Designing an antibody Fv against an LGFP repeat-containing protein

The site on this LGFP repeat-containing protein posed an awkward chemical problem: much of it consisted of loops rich in proline, glycine and alanine, with few charges to pair. An antibody had to cover nonpolar rings and small side chains while accommodating exposed backbone and scattered polar groups. All structures and binding effects described here were computed predictions, not experimental findings.

Target sequence: SAGPYRANYLAAGGPSGPWGWPTGAAACRLAGGGCTMSFQAGVVAWSTATGSVLIPQILATEWTRRGATDSALGYPTAPATVSGTVTTQRFQNGTLAYDASTKTYS

Starting Fv: VH: EVQLQESGPGLVKPSETLSLTCTVSGDSTGISIWNWIRQPPGRALEWMGYIFDDGTTAYSLSLRSRITISRDTSKNQYSLRLSSVTAADTAMYYCALYVAGGNGLTYWGQGTTVTVSS VL: DIVLTQSPSSLSASVGDRVTITCRASESLSYYYINFLHWFQQKPGKAPKLLIYLASNLQSGVPSRFSGSGSGTDFTLTISSLQPEDFATYYCQQDYGGTLTFGQGTKLEIK

Predicted starting complex, target first:
């Protein structure tokens, strides 16, 4: 259940790292055979294909609304990047972005 | 519901080791962060350190050389040892628990007073 | 360690007053728009009680007259209409970077 997450969380610095402290239990048995787990900074999604990747909470809210791991986007594949007012993250099947200046997703 | 109870000697002599235990009941998850926080009389709260489920610890910079926090996984207990105590270590000592699914340090014991005196 | 400085250190106010308490961090507590700053209430002889988490989220069971705001290094706790039971000491607390620190506290006395 939480096995791969525990090892990956500790490797990322654990409670002392950038994810912050866990805020929810791991949820596994997801589409693609992966898991998610909520932390103070957002949602970490893991699959054997993608490894553990943090989705910052501002993006995780919209990703979850679209169906999370069951969404058309699937699992995140890279850390989010910030350029100006826009935070963007790549997923298996596309990208998700948030523009803080307009408060809109794309 | 999670319940926390501190226990240990209320009086410790200078230069000796302060030792306290926190007993946790009602915790059914394995993802928890166990904290010790103290408060000298009339003074501010001071975080001392935590221990994570896997035994990983973190300690405040000021106490790092004198503190050990450990967990007895078989008893759902965790403990605090603070060596070489002085009168400055006189305080109310709290255990506090961060449980996955919570929003922060929501579970606190009632506290136990430790006095360092000859 | 990150130092948290609260202002004021103490204040007196009347029932019904709007009260604000500030907390300034020695470095930014922000990560991807999440602010790792929390507020606690402590009544004499009692353990602290969590009021606000991650700067602006009201903890379950806490009256809606309490609110939090701020980001980065500057944060505010507001009580919109002070009640007699709000007499307490208030602490901000950060957990950014895996270590925790508390502010020095703000003692609120009811006049």
């Amino acid at each position: 259940s939480a096995g791969p997450y525990r090892a990956n969380y500790l490797a990322a610095g654990g409670p002392s790292g950038p994810w912050g402290w866990p805020t929810g239990a791991a949820a596994c048995r997801l589409a693609g055979g992966g898991c998610t787990m909520s932390f103070q900074a957002g949602v970490v999604a893991w699959s054997t294909a993608t490894g553990s990747v943090l989705i910052p909470q501002i993006l995780a809210t919209e990703w979850t609304r679209r169906g999370a791991t069951d969404s058309a986007l699937g699992y995140p594949t890279a850390p989010a990047t910030v350029s100006g007012t826009v935070t963007t993250q790549r997923f298996q099947n596309g990208t998700l972005a948030y523009d803080a200046s307009t408060k809109t997703y794309s | 519901e999670v319940q926390l109870q501190e226990s240990g000697p209320g009086l410790v002599k200078p230069s000796e080791t302060l030792s306290l235990t926190c007993t946790v009941s009602g915790d059914s998850t394995g993802i928890s962060i166990w904290n010790w926080i103290r408060q000298p009389p009339g003074r501010a709260l001071e975080w001392m350190g935590y221990i994570f489920d896997d035994g990983t610890t973190a300690y405040s910079l000021s106490l790092r050389s004198r503190i050990t926090i450990s967990r007895d996984t078989s008893k759902n207990q965790y403990s605090l040892r603070l060596s070489s105590v002085t009168a400055a270590d006189t305080a109310m000592y709290y255990c506090a628990l961060y449980v996955a699914g919570g929003n922060g340090l929501t579970y606190w014991g009632q506290g136990t007073t430790v006095t360092v005196s000859s | 360690d990150i130092v948290l400085t609260q202002s004021p250190s103490s204040l007196s106010a009347s029932v019904g007053d709007r009260v604000t308490i500030t907390c300034r961090a020695s470095e930014s507590l922000s990560y991807y728009y999440i602010n790792f700053l929390h507020w606690f209430q402590q009544k004499p002889g009692k353990a602290p009680k969590l009021l606000i988490y991650l700067a602006s989220n009201l903890q379950s069971g806490v009256p809606s007259r309490f609110s939090g705001s701020g980001s980065g290094t500057d944060f505010t706790l507001t009580i919109s209409s002070l009640q007699p039971e709000d007499f307490a000491t208030y602490y901000c607390q950060q957990d950014y970077g895996g270590t925790l620190t508390f502010g020095q506290g703000t003692k609120l006395e009811i006049k």

Residues were numbered sequentially along each chain. In the starting model, the heavy chain gathered around target Pro15, Trp21 and Pro22, while light-chain CDR-L1 stretched from target Gln40 and Ala41 to Ile58 and Val82. Each mutant was built on and compared with the reference, the best design up to that point.

1. The heavy-chain Leu105Lys + light-chain Ile34Lys mutant was predicted to associate less readily than the reference. Heavy-chain Leu105 had rested against target Trp21, and light-chain Ile34 against target Ala41 and Gln57. The mutant could not be placed reliably, but both replacements put charge where aliphatic groups had been, plausibly incurring a desolvation cost.

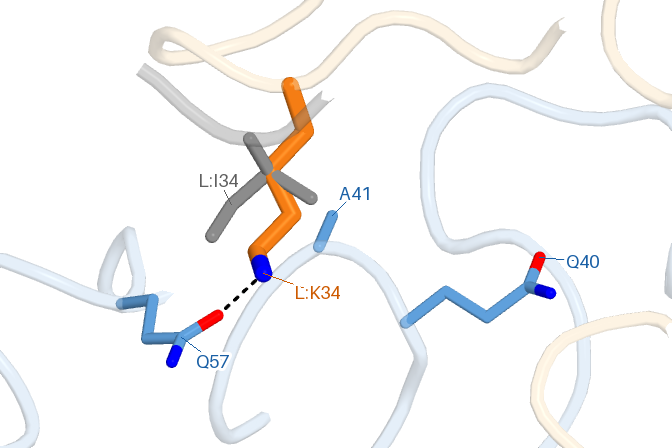
Light-chain Ile34Lys, with the old side chain in gray, the new one in orange, and target Gln40, Ala41 and Gln57 in blue. The close-ups each come from a single predicted structure, whose polar contacts are dashed; the text goes by what most predictions agree on, which may be fewer bonds.

2. For heavy-chain Tyr98Trp + light-chain Phe36Ser, the computed binding outcome was a loss. The tyrosine had packed against target Trp21 and hydrogen-bonded to the Pro22 backbone, while the phenylalanine covered target Gly20, Gln40 and Ala41. The new contacts were uncertain, although tryptophan lacks the phenolic hydroxyl and serine offers little of a ring's surface.

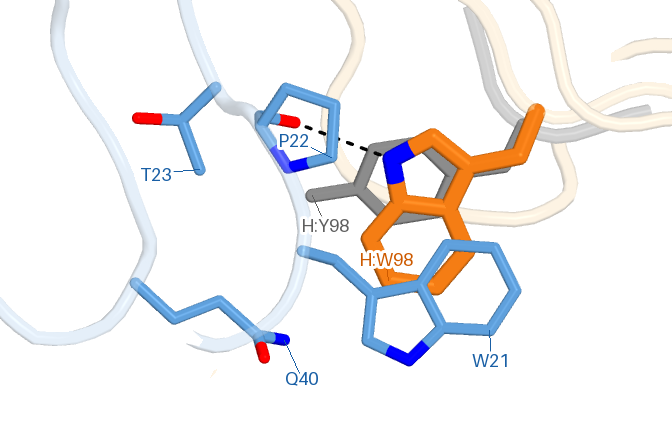
Heavy-chain Tyr98Trp beside target Trp21, Pro22, Thr23 and Gln40.

3. Predicted binding after heavy-chain Phe52Tyr + light-chain Tyr33Val was far worse than that of the reference. Heavy-chain Phe52 had met target Tyr9, Leu10 and Pro15, and light-chain Tyr33 had met target Ile58 and Ala100. No dependable complex emerged; a hydroxyl in the first nonpolar patch or a shortened reach to the second could have been responsible.

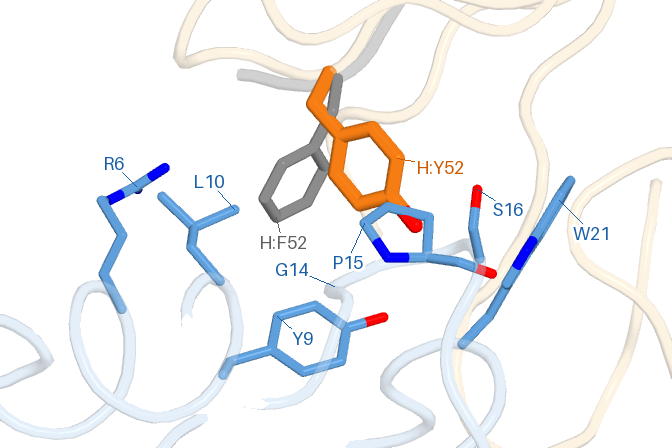
Heavy-chain Phe52Tyr, superimposed on the reference pose, near target Tyr9, Leu10 and Pro15.

4. Heavy-chain Ile31Phe + Leu105Gln was classed as strongly affinity-reducing in the prediction. The isoleucine had contacted target Pro22 and Met37, and the leucine target Trp21. With the mutant's placement unresolved, crowding by phenylalanine and poorer coverage of the indole by polar glutamine remained conjectures.

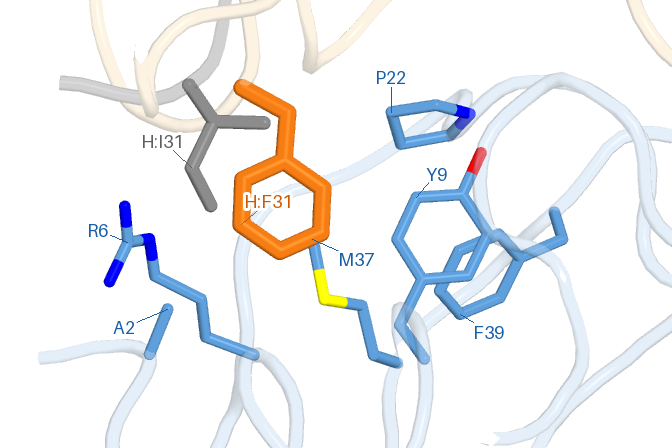
Heavy-chain Ile31Phe among target Tyr9, Pro22, Met37 and Phe39.

5. The light-chain Tyr96Arg + Gly97Lys mutant was predicted to associate more readily and became the reference. In CDR-L3, the tyrosine had made no persistent contact, whereas arginine grazed target Gly17; lysine, like the glycine before it, only brushed target Ser16. Elsewhere, heavy-chain Ala100 gained packing against target Pro22. The faint local contacts did not explain the improvement, which may have been indirect.

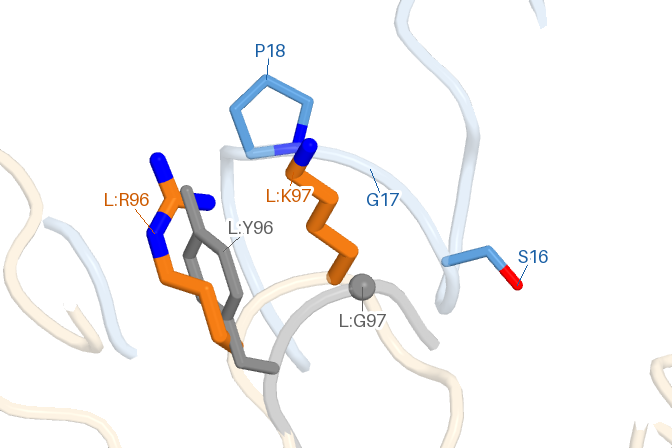
Light-chain Tyr96Arg + Gly97Lys alongside target Ser16, Gly17 and Pro18.

6. Heavy-chain Tyr50Asp + Phe52Gly brought a large loss in computed binding. The tyrosine had lain against target Pro15 and Trp21 and hydrogen-bonded to both backbone and side chain of Ser16; the phenylalanine had covered target Tyr9, Leu10 and Pro15. Removing both rings probably stripped CDR-H2 of much of its contact surface, though no trustworthy geometry was obtained.

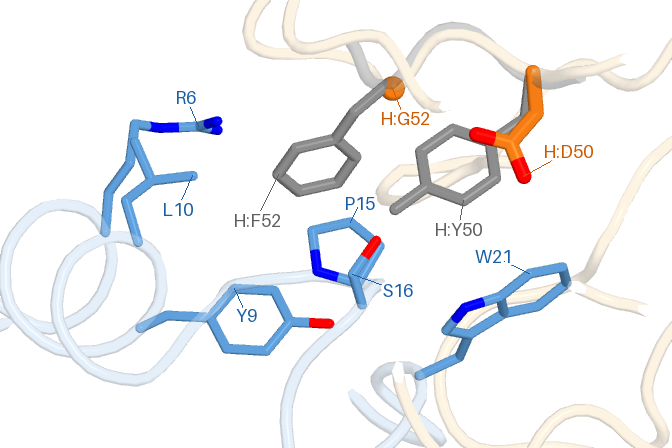
Heavy-chain Tyr50Asp + Phe52Gly, overlaid on the reference pose, with target Tyr9, Leu10, Pro15, Ser16 and Trp21.

7. After heavy-chain Asp53Met + Gly101Arg, modelled binding was worse than the reference's. The aspartate's salt bridge to target Arg6 disappeared, and methionine found no lasting partner. The new arginine preserved the glycine's backbone hydrogen bond to target Thr23, but heavy-chain Ala100 lost its packing against target Pro22. The missing ion pair was a likely contributor, although it was not tested alone.

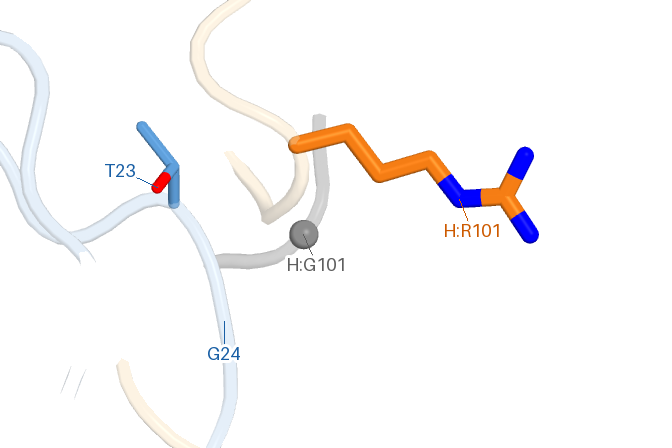
Heavy-chain Gly101Arg next to target Thr23 and Gly24.

8. Heavy-chain Gly102Phe + light-chain Ile34Phe was predicted to be strongly affinity-reducing. In the reference, the glycine only skimmed target Thr23, and the isoleucine now lay loosely against target Gln40, Ala41 and Gln57. Losing such light contacts hardly explained the result. Added aromatic bulk may have obstructed the fit, but the mutant's arrangement was too uncertain to tell.

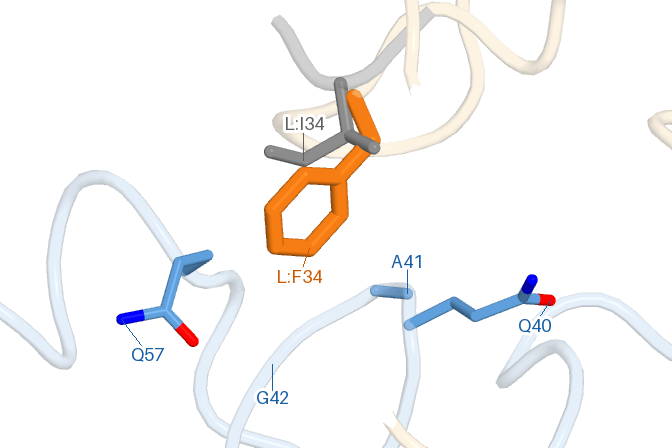
Light-chain Ile34Phe, laid onto the reference pose, near target Gln40, Ala41 and Gln57.

9. The light-chain Phe36Ile + Leu100Trp mutant was expected to associate far less readily than the reference. The phenylalanine had covered target Gly20, Gln40 and Ala41, and the leucine had adjoined target Trp21. No convincing binding mode was found. Branched isoleucine may have substituted poorly for a flat ring, and tryptophan may have overfilled the leucine's space.

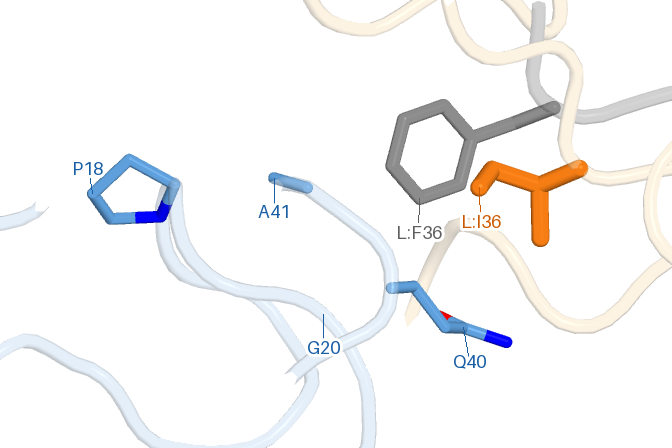
Light-chain Phe36Ile with target Pro18, Gly20, Gln40 and Ala41.

10. For light-chain Ile34Leu + Leu100Tyr, the predicted outcome was a large loss of binding. The isoleucine's glancing contacts with target Gln40, Ala41 and Gln57 and the leucine's packing against target Trp21 gave way to an ill-defined complex. A second aromatic at light-chain position 100 had fared badly, suggesting limited room there, though each came with another replacement.

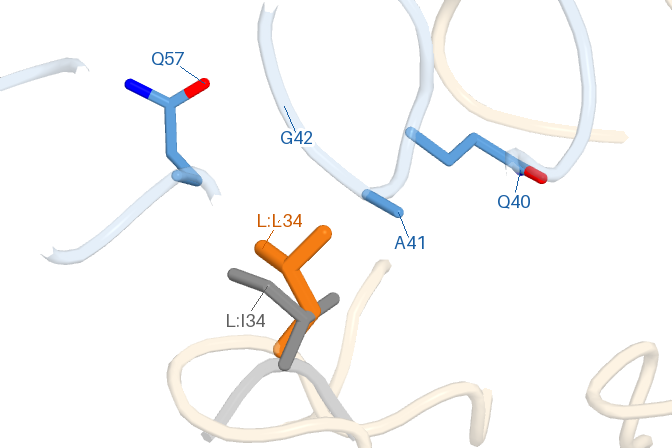
Light-chain Ile34Leu, superimposed on the reference pose, beside target Gln40, Ala41 and Gln57.

11. Computed binding after heavy-chain Asp53Arg + light-chain Ile34Thr was far worse than the reference's. The aspartate had paired with target Arg6, whereas the isoleucine only brushed target Gln40, Ala41 and Gln57. New contacts could not be assigned, but turning a salt bridge into an encounter between like charges seemed the likelier liability.

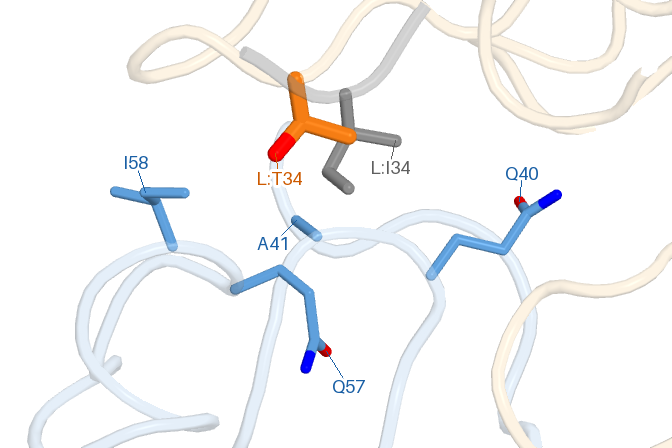
Light-chain Ile34Thr near target Gln40, Ala41, Gln57 and Ile58.

12. Heavy-chain Ile31Ser + Tyr98Leu ranked as strongly affinity-reducing in the model. Both original residues had packed against target Pro22, with the isoleucine also reaching target Met37 and the tyrosine target Trp21. The mutant had no reliable orientation. Smaller side chains presumably left this patch poorly covered, and leucine had no hydroxyl to replace the tyrosine's hydrogen bond to the target backbone.

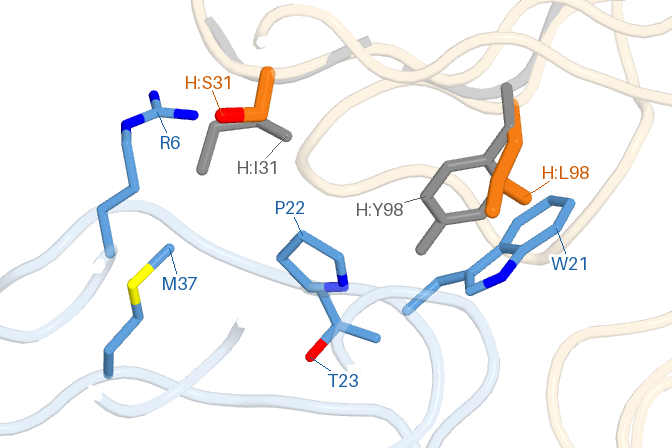
Heavy-chain Ile31Ser + Tyr98Leu, overlaid on the reference pose, with target Trp21, Pro22 and Met37.

13. The light-chain Ile34Thr + Thr99Leu mutant was predicted to associate more readily and was carried forward as the reference. The new threonine settled against target Ala41, which isoleucine had only grazed, so a smaller β-branched residue may have fitted better. Light-chain position 99 made no sustained target contact before or after, though an indirect contribution remained possible. The result also strengthened the case against heavy-chain Asp53Arg in mutant 11.

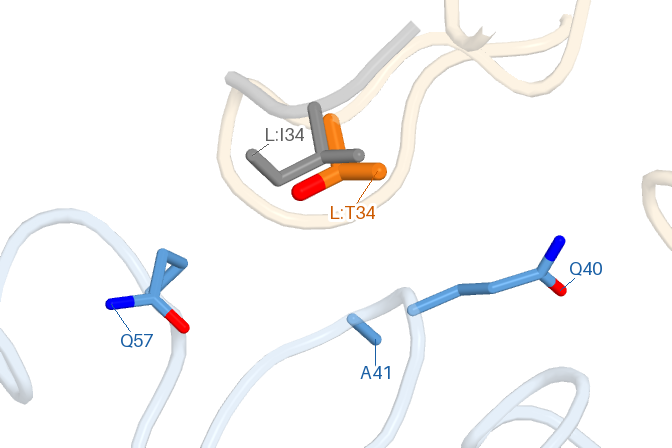
Light-chain Ile34Thr with target Gln40, Ala41 and Gln57.

14. Heavy-chain Gly102Lys + light-chain Asp95Asn gave a large gain in predicted binding, and both replacements entered the reference. Lysine made no stable contact where glycine had skimmed target Thr23. The aspartate, hydrogen-bonded to target Gln40 at the start, had since come to touch it only lightly; asparagine restored a bond. Light-chain Thr34 also gained a hydrogen bond to the target Gln40 backbone, and heavy-chain Ala100 packed against target Thr23. A neutral amide, able to donate and accept, was plausibly easier to bury than a carboxylate, but the two replacements were not separated.

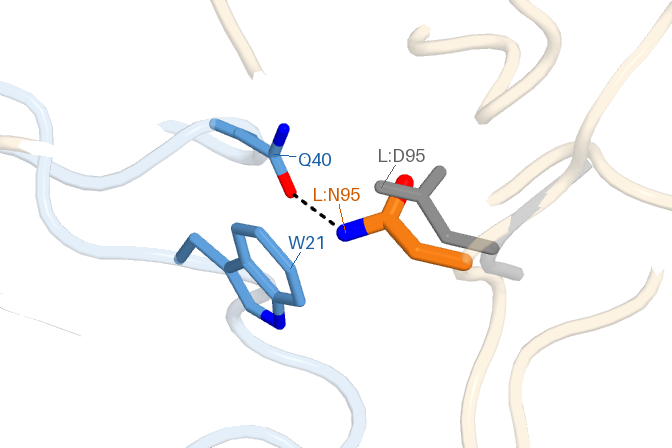
Light-chain Asp95Asn beside target Trp21 and Gln40.

15. Modelled binding after heavy-chain Tyr50Gln + light-chain Phe36Tyr was far worse than the reference's. Glutamine merely brushed target Pro15 and Trp21, giving up the old ring's packing against target Pro15 and the hydrogen bonds to Ser16. The new light-chain tyrosine kept contact with target Gly20 and Gln40 and hydrogen-bonded to the Pro18 backbone, but no longer packed against Ala41. Light-chain Asn95 gained packing against target Trp21. Apparently the added contacts could not repay those lost.

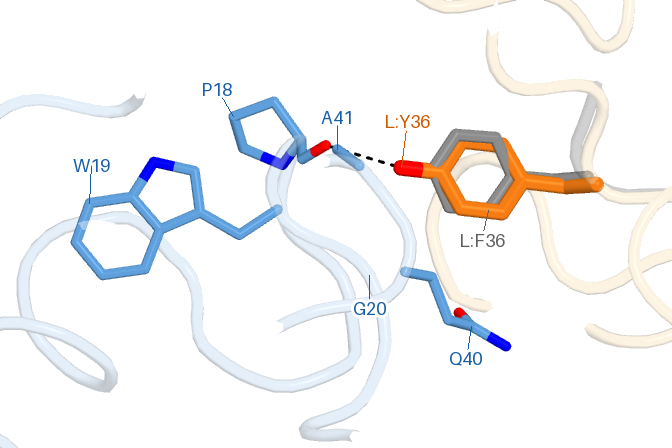
Light-chain Phe36Tyr among target Pro18, Gly20, Gln40 and Ala41.

The best design was mutant 14, with a confidently modelled interface and far better predicted binding than the start. It carried heavy-chain Gly102Lys and light-chain Ile34Thr + Asp95Asn + Tyr96Arg + Gly97Lys + Thr99Leu.

Final Fv: VH: EVQLQESGPGLVKPSETLSLTCTVSGDSTGISIWNWIRQPPGRALEWMGYIFDDGTTAYSLSLRSRITISRDTSKNQYSLRLSSVTAADTAMYYCALYVAGKNGLTYWGQGTTVTVSS VL: DIVLTQSPSSLSASVGDRVTITCRASESLSYYYTNFLHWFQQKPGKAPKLLIYLASNLQSGVPSRFSGSGSGTDFTLTISSLQPEDFATYYCQQNRKGLLTFGQGTKLEIK

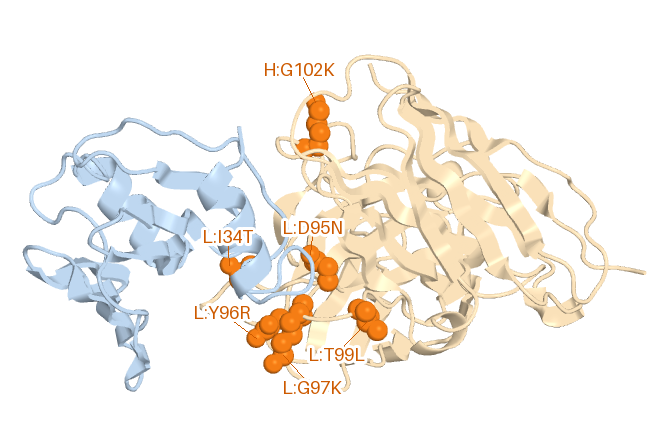
The whole final complex, with the target in pale blue, the Fv in pale orange and side chains differing from the start as orange spheres.

The predictions favored preserving a close-fitting nonpolar core around target Pro15, Trp21 and Pro22: aromatic heavy-chain Tyr50, Phe52 and Tyr98, supported by aliphatic heavy-chain Ile31, Ile33 and Leu105 and light-chain Leu100. The two tyrosines also supplied hydrogen bonds, and acidic heavy-chain Asp53 complemented target Arg6. Light-chain Phe36 provided a flat cover for target Gly20, Gln40 and Ala41, while light-chain Tyr31, Tyr32 and Tyr33 extended the aromatic surface.

Around target Gln40, the predictions favored compact, neutral hydrogen-bonding residues, namely light-chain Thr34 and Asn95. Positive charge was accommodated at the margins, at light-chain positions 96 and 97 and heavy-chain position 102. Because replacements came in pairs, these individual preferences remained inferences. On that evidence, the changes to avoid were removing core rings, enlarging the aliphatic residues beside target Trp21 and Pro22 or making them polar, and neutralizing or reversing the charge facing target Arg6.